Nanobody variants against the sulfur carrier protein ThiS

An arginine on a short helix stands out on the surface of bacterial ThiS that this nanobody covers. Nearby lie two strands and a set of loops bearing leucine, isoleucine and phenylalanine. All structures and outcomes here are computed predictions, and none has been measured.

Target sequence: MKLVQVTVNGEARDVEEGSTVRALLESLGLGDTLVAVERNREIVPRAQHATATLSGGDRVEVVHFVGGG

Starting nanobody: QVQLVESGGGLVQPGGSLRLSCAASGFTIGSGGVHYIGWFRQAPGQGLEAVAAIDNIGDTLFYADSVKGRFTISRDNSKNTLYLQMNSLRAEDTAVYYCAAWISDEEDPSDITEYWGQGTLVTVSS

This is the structural model for those sequences.
Amino acid sequence: MKLVQVTVNGEARDVEEGSTVRALLESLGLGDTLVAVERNREIVPRAQHATATLSGGDRVEVVHFVGGG
Amino acid sequence: QVQLVESGGGLVQPGGSLRLSCAASGFTIGSGGVHYIGWFRQAPGQGLEAVAAIDNIGDTLFYADSVKGRFTISRDNSKNTLYLQMNSLRAEDTAVYYCAAWISDEEDPSDITEYWGQGTLVTVSS
Repeated sequence: MKLVQVTVNGEARDVEEGSTVRALLESLGLGDTLVAVERNREIVPRAQHATATLSGGDRVEVVHFVGGG
Repeated sequence: QVQLVESGGGLVQPGGSLRLSCAASGFTIGSGGVHYIGWFRQAPGQGLEAVAAIDNIGDTLFYADSVKGRFTISRDNSKNTLYLQMNSLRAEDTAVYYCAAWISDEEDPSDITEYWGQGTLVTVSS
């Protein structure tokens, strides 16, 4: 198993090489939470979370909505 | 099919005002399937920030602390359009502003699809 490093909301985090955005969100406890995701300053829509893969050096912003229901 | 189109961006001096519009098509912004619809922004060299959002009833869910008291989110269901009134603009409000919606399926509320507009640039320059 090979780890690469990404940045999530400004903090370094190791992830398995080839991990998806969805897998990252699940590891953060956000698998069922509506969030906005930006990777390398490009929005990654929810429909792409299961197929968008992470590479070493990626910068990911995970943006929560306050309030929810 | 679903489309969100932002407009109203431009160049404005600090202290000025702009109103952004997000015209929705392919869905009704007041329908029970709309979970959230709102505004996000990305400033040059910065990450994405959530600005404001409303639910399908039109109740405000939040405002970012950085915009409270200056920005007002609203909608006009007859025009199927979301608005962001931006007053007392500051240089740090310079960003591309995006409209986005999270829409659940009528028969399976857990099946949520996310849609984004292309963005509209707001530049606040002294």

Numbering is sequential along each chain and follows no antibody scheme. At the start, binder CDR3 meets the arginine, target Arg46, and joins CDR1 against target Leu34 and Phe65. The binder framework covers target Ala36 and Ile43 and hydrogen-bonds to target Glu38 and Arg41. Every mutation is in the binder. Each design is built from, and compared with, the best so far, called the working design.

The first design carries Glu107→Asp, at a CDR3 position with no lasting target contact. It ranks about level with the start and is not kept. The aspartate also stays clear of ThiS, which probably explains the indifference, although binder Phe40 picks up target Val63.

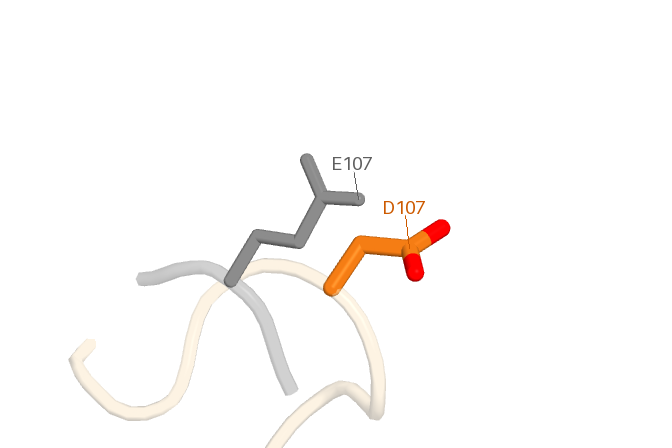
Glu107→Asp, with the old side chain gray and the new one orange; target residues, blue in other close-ups, are too distant to be drawn. Each close-up shows one of several predicted models, with close polar atoms joined by dashes; the discussion ignores those that don't recur across predictions.

Glu114→Asp shortens a CDR3 residue that rests against target Pro45 and Arg46 and hydrogen-bonds to the Arg46 backbone. The result ranks far better and becomes the working design. Aspartate makes the same contacts, so they do not explain the gain. A shorter, less flexible side chain may hold its carboxylate more readily against the backbone at the start of the helix.

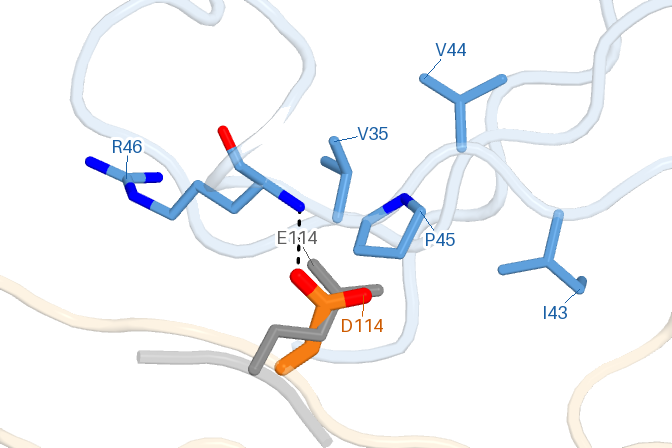
Glu114→Asp beside target Val44, Pro45 and Arg46.

Ile112→Glu and Asp114→Ile replace both that aspartate and an isoleucine that touches target Leu34 and bonds through its backbone to target Arg46. This design ranks far worse, and its placement on ThiS is uncertain. Charge beside the leucine and loss of a hydrogen-bond acceptor are both plausible costs.

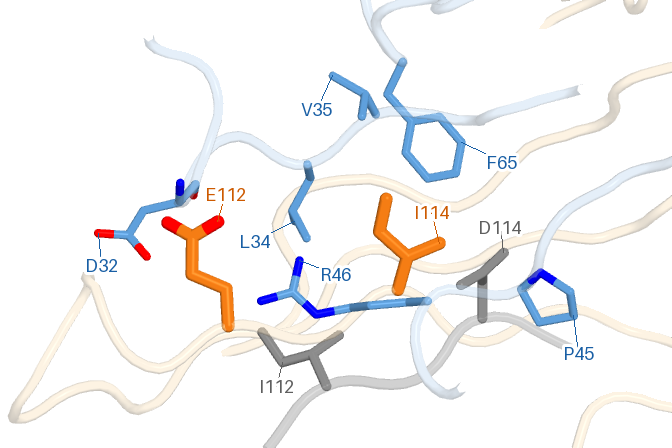
Ile112→Glu and Asp114→Ile with target Leu34, Pro45 and Arg46.

His35→Phe and Tyr36→Leu in CDR1 accompany Asp114→Leu at the helix. Both original CDR1 residues touch target Leu34, and the tyrosine also reaches target Phe65 and Val66. The trio ranks much worse. No reliable binding geometry emerges, and the CDR1 mutations cannot be judged apart from the loss of aspartate.

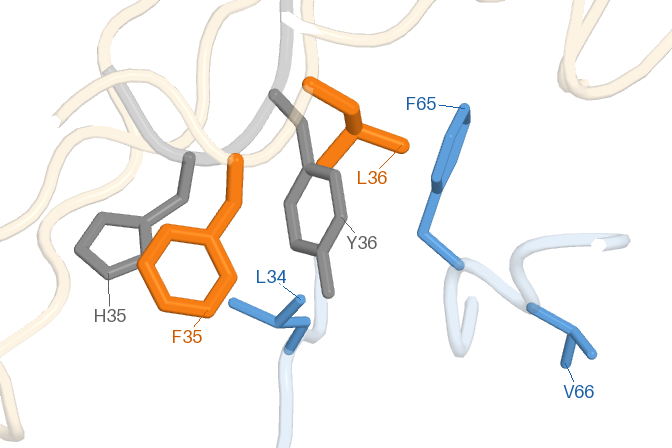
His35→Phe and Tyr36→Leu near target Leu34, Phe65 and Val66.

Phe62→Trp enlarges a CDR2 ring lying against target Phe65, while Asp114→Val removes the carboxylate bonded to target Arg46. Together they rank far worse, leaving the nanobody without a dependable position. Valine's side chain cannot accept a hydrogen bond, a likely problem, though the larger ring may contribute.

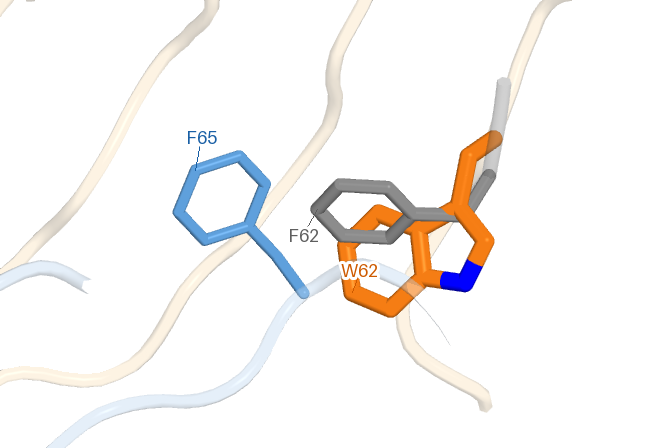
Phe62→Trp beside target Phe65, with the variant laid onto the earlier design's pose.

Phe62→Tyr, next to target Phe65, is paired with Trp102→Phe in CDR3, where the tryptophan spans target Leu34, Ala36 and Phe65. The pair ranks worse. Tyr62 keeps its partner, but Phe102 touches only target Leu34 and Val35. The smaller ring's lost reach may be the cost, and new contacts from binder Phe40 to target Val63 and binder Ala53 to target Phe65 do not rescue the design.

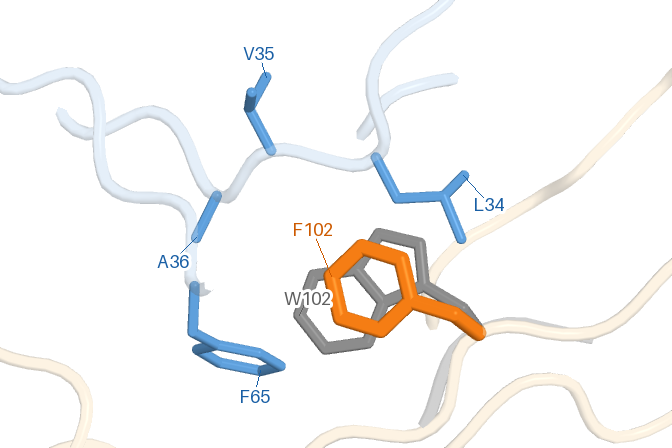
Trp102→Phe among target Leu34, Val35, Ala36 and Phe65.

Asp114→Phe alone puts a ring where the aspartate meets target Pro45 and Arg46. It ranks far worse, with no trustworthy model of the complex. A mutation here is thus enough for a large loss, probably because the site needs a small polar group against its backbone.

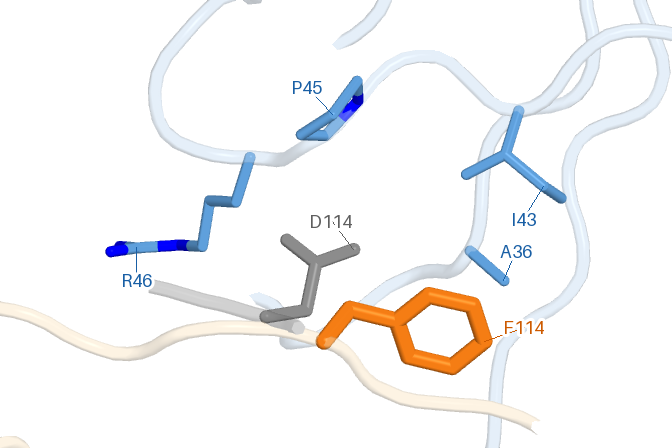
Asp114→Phe with target Ala36, Ile43, Pro45 and Arg46.

His35→Met and Ile112→Ser alter two side chains that touch target Leu34. The design ranks worse. Met35 retains that contact, whereas Ser112 keeps only its backbone hydrogen bond to target Arg46. Elsewhere, binder Asp111 gains a salt bridge to Arg46, and binder Leu48 stops packing against target Glu38. Thinner nonpolar cover of Leu34 is a possible cause, but neither mutation is isolated.

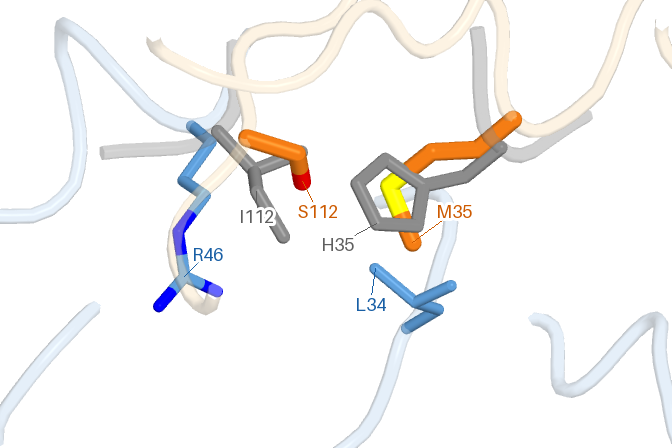
His35→Met and Ile112→Ser near target Leu34 and Arg46.

Phe62→Met replaces the ring beside target Phe65, and Asp114→Tyr replaces the acid at target Pro45 and Arg46. This combination ranks much worse and cannot be placed with confidence. Tyrosine can form hydrogen bonds, but its hydroxyl probably lies too far out to stand in for aspartate.

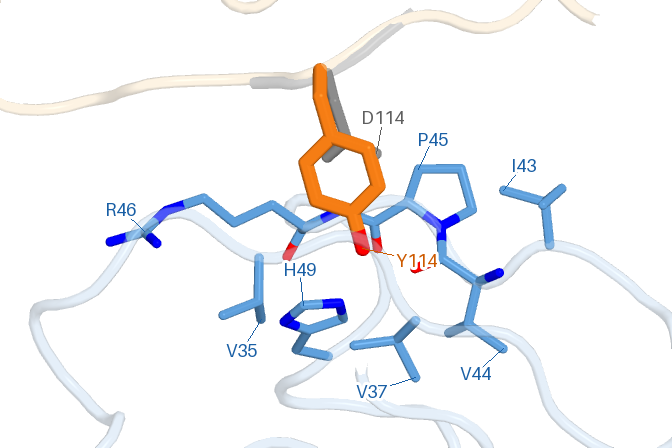
Asp114→Tyr near target Pro45, Arg46 and His49, with the variant laid onto the earlier design's pose.

Ile112→Leu reshapes the side chain against target Leu34, while Asp114→Glu restores the starting residue at target Arg46. Although both mutations are conservative, the design ranks far worse, and its contacts are uncertain. The result agrees with the earlier preference for the shorter acid and leaves leucine's own effect unknown.

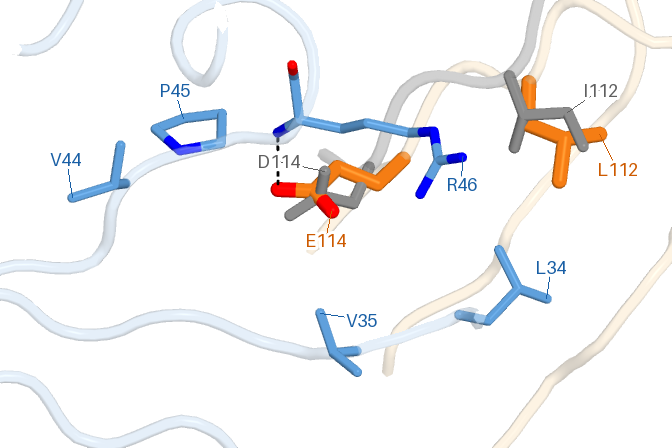
Ile112→Leu and Asp114→Glu with target Leu34, Pro45 and Arg46.

Trp102→Met exchanges the ring across target Leu34, Ala36 and Phe65 for a flexible chain. This single mutation ranks far worse. Methionine keeps only Leu34, while binder Phe40 gains target Val63. Nonpolar character alone seems insufficient, and the indole's breadth and rigidity probably matter.

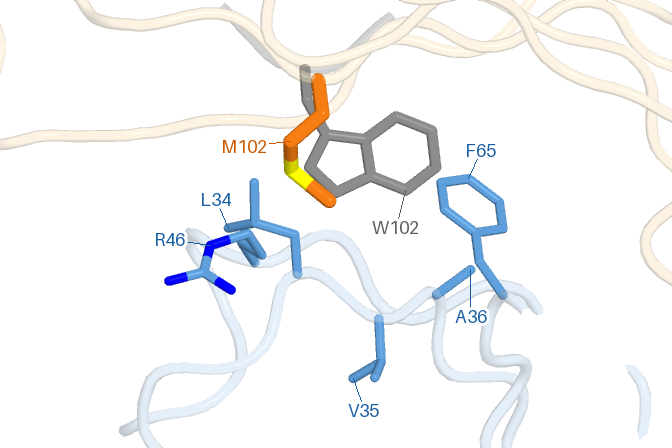
Trp102→Met among target Leu34, Ala36, Arg46 and Phe65.

Phe62→Leu removes the CDR2 ring that contacts target Phe65. The ranking is essentially unchanged, so the working design keeps phenylalanine. Leucine touches the same target residue, suggesting that this contact need not be aromatic.

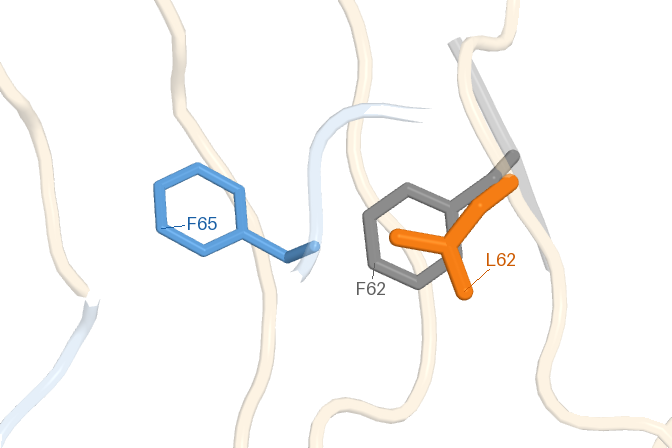
Phe62→Leu beside target Phe65.

Tyr36→Phe takes the hydroxyl off a ring touching target Leu34, Phe65 and Val66, and Phe62→Ile alters another neighbor of Phe65. The design ranks about the same and is set aside. Phe36 holds Leu34 and Phe65 but loses Val66, and Ile62 only grazes Phe65. Neither the hydroxyl nor close packing at binder position 62 appears essential.

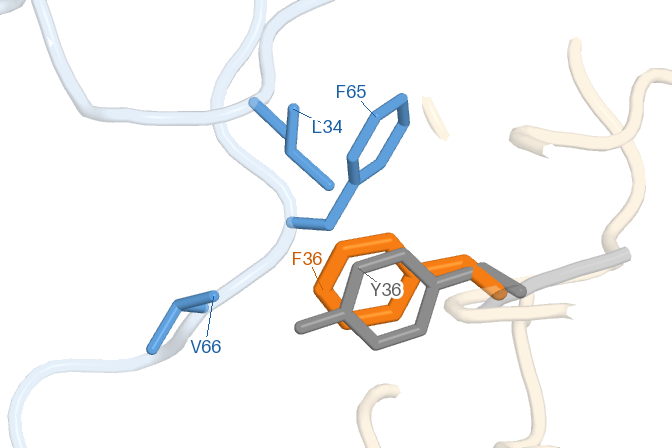
Tyr36→Phe with target Leu34, Phe65 and Val66.

Phe62→Ile, Trp102→Ile and Asp114→Phe replace two rings around target Phe65 and the acid at target Arg46. The three rank far worse, with no well-defined complex. Phe114 gives a similar result alone, so little can be inferred about the isoleucines.

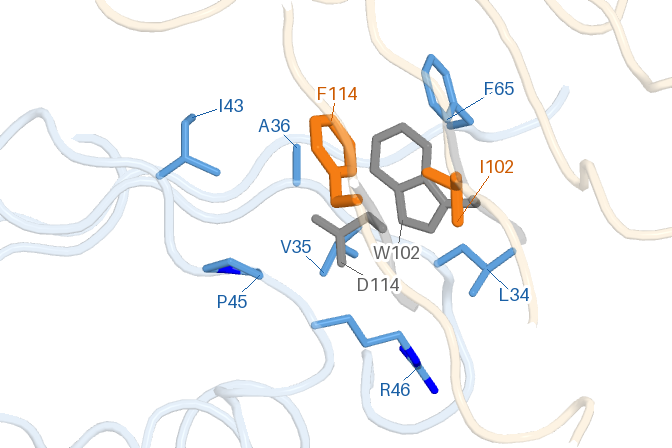
Trp102→Ile and Asp114→Phe with target Leu34, Ala36, Pro45, Arg46 and Phe65.

Ala53→Leu enlarges a CDR2 residue with no persistent contact, and Thr113→Trp enlarges a CDR3 residue that just brushes target Ala47. The design ranks better, and both mutations join Asp114 in the working design. Leu53 reaches target Phe65, and Trp113 lies against target Arg46 and Ala47. Binder Asp111 forms a salt bridge with Arg46, while binder Gln42 and Trp116 gain packing against target Arg41 and Pro45, respectively. Binder His35 leaves target Leu34, and Asp114 stops packing against Arg46 but keeps its hydrogen bond. The larger side chains probably bury more surface, though their shares cannot be separated.

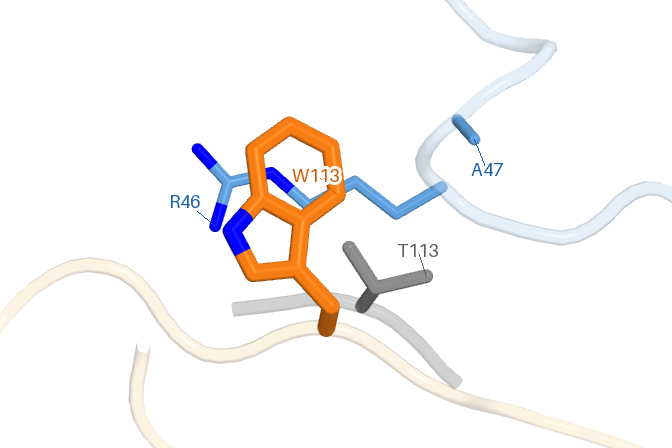
Thr113→Trp beside target Arg46 and Ala47.

Leu61→Ile, Phe62→Met and Asp111→Glu come together. Leu61 skims target Gly68, Phe62 now lacks a stable contact, and Asp111 pairs with target Arg46. This set ranks better, and all three are carried forward. Ile61 and Met62 make no regular contact, and Glu111 retains the salt bridge. The contacts leave the gain unexplained, although the longer acid might reach the arginine more easily.

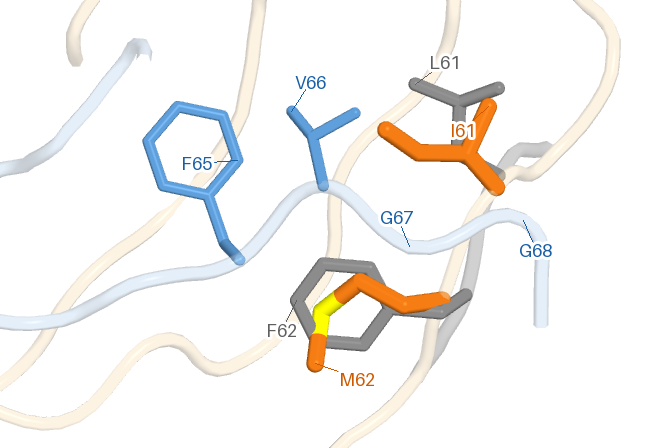
Leu61→Ile and Phe62→Met near target Phe65, Val66, Gly67 and Gly68.

Tyr36→Trp and Trp102→Met change two rings that share target Leu34 and Phe65, while Glu111→Asp shortens the partner of target Arg46. Against the working design, this ranks far worse. Trp36 trades its packing for a hydrogen bond to the Leu34 backbone, Met102 touches Leu34 and Arg46, and Asp111 loses the salt bridge. Some packing appears elsewhere, but binder Tyr98, Trp113 and Trp116 lose target Ile43, Arg46 and Pro45, respectively. The interface seems to shift broadly, with the missing indole at position 102 a likely contributor.

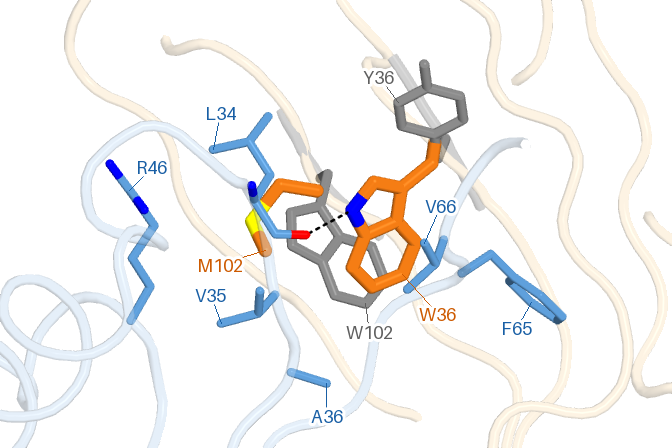
Tyr36→Trp and Trp102→Met among target Leu34, Ala36, Arg46 and Phe65.

Ile112→Asp introduces an acid where isoleucine touches target Leu34 and makes a backbone hydrogen bond to target Arg46. The mutation ranks worse. Both contacts survive, so the loss probably reflects their quality, since a carboxylate is a poor partner for a leucine side chain.

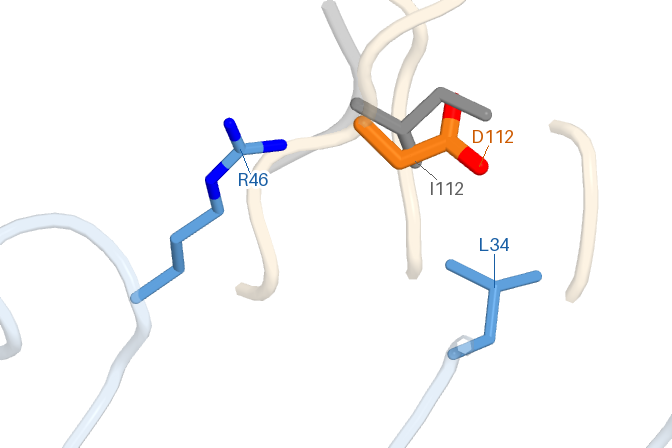
Ile112→Asp with target Leu34 and Arg46.

Trp102→Met, now alone in the current working design, again replaces the ring over target Leu34, Ala36 and Phe65. It ranks much worse. Methionine keeps Leu34 and Phe65 but loses Ala36, and binder Trp116 exchanges target Pro45 for Phe65. The backbone hydrogen bonds from binder Leu48 to target Glu38 and binder Ile112 to target Arg46 disappear, suggesting that tryptophan helps seat the whole interface.

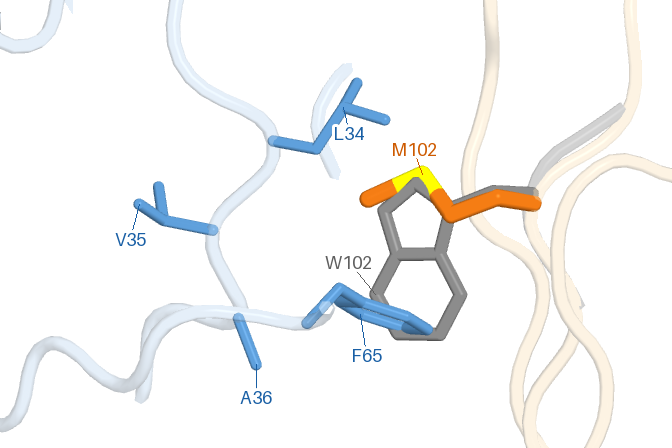
Trp102→Met with target Leu34, Val35, Ala36 and Phe65.

The best design overall carries Ala53→Leu, Leu61→Ile, Phe62→Met, Asp111→Glu, Thr113→Trp and Glu114→Asp. It ranks far better than the start, and its interface is predicted with confidence.

Final nanobody: QVQLVESGGGLVQPGGSLRLSCAASGFTIGSGGVHYIGWFRQAPGQGLEAVALIDNIGDTIMYADSVKGRFTISRDNSKNTLYLQMNSLRAEDTAVYYCAAWISDEEDPSEIWDYWGQGTLVTVSS

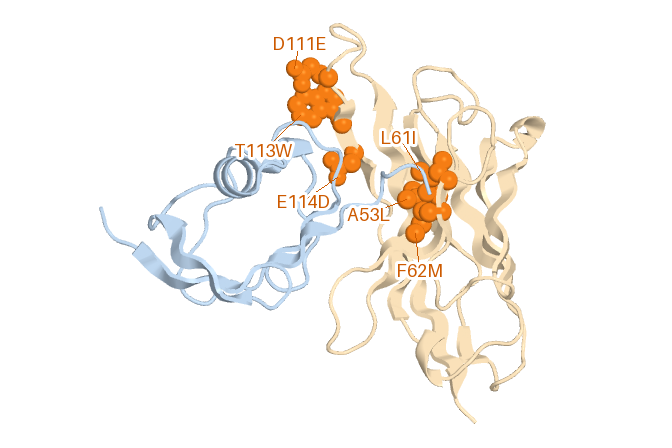
The final complex, with the target pale blue, the binder pale orange and side chains that differ from the start as orange spheres.

The predictions favor two binder residues most clearly. Position 114 needs a short acid, aspartate, bonded to the backbone of target Arg46. Position 102 needs the broad ring of tryptophan across target Leu34, Ala36 and Phe65. Around them, the preferred designs keep a nonpolar isoleucine at 112 against Leu34 and a ring at 36, where tyrosine and phenylalanine both appear acceptable. Binder framework residues complete the modelled interface: Phe40, Tyr98 and Trp116 cover nonpolar surface, while Gln42 and nearby backbone groups hydrogen-bond to target Glu38 and Arg41.

The predictions also favor binder Leu53 against target Phe65, Trp113 over target Arg46 and Ala47, and Glu111 paired with Arg46, although each is supported only in combination with other mutations. Binder position 62 tolerates several nonpolar side chains, and 107 accepts either acid. The predictions argue against longer, nonpolar or aromatic residues at 114, smaller side chains at 102, and polar or charged ones at 112.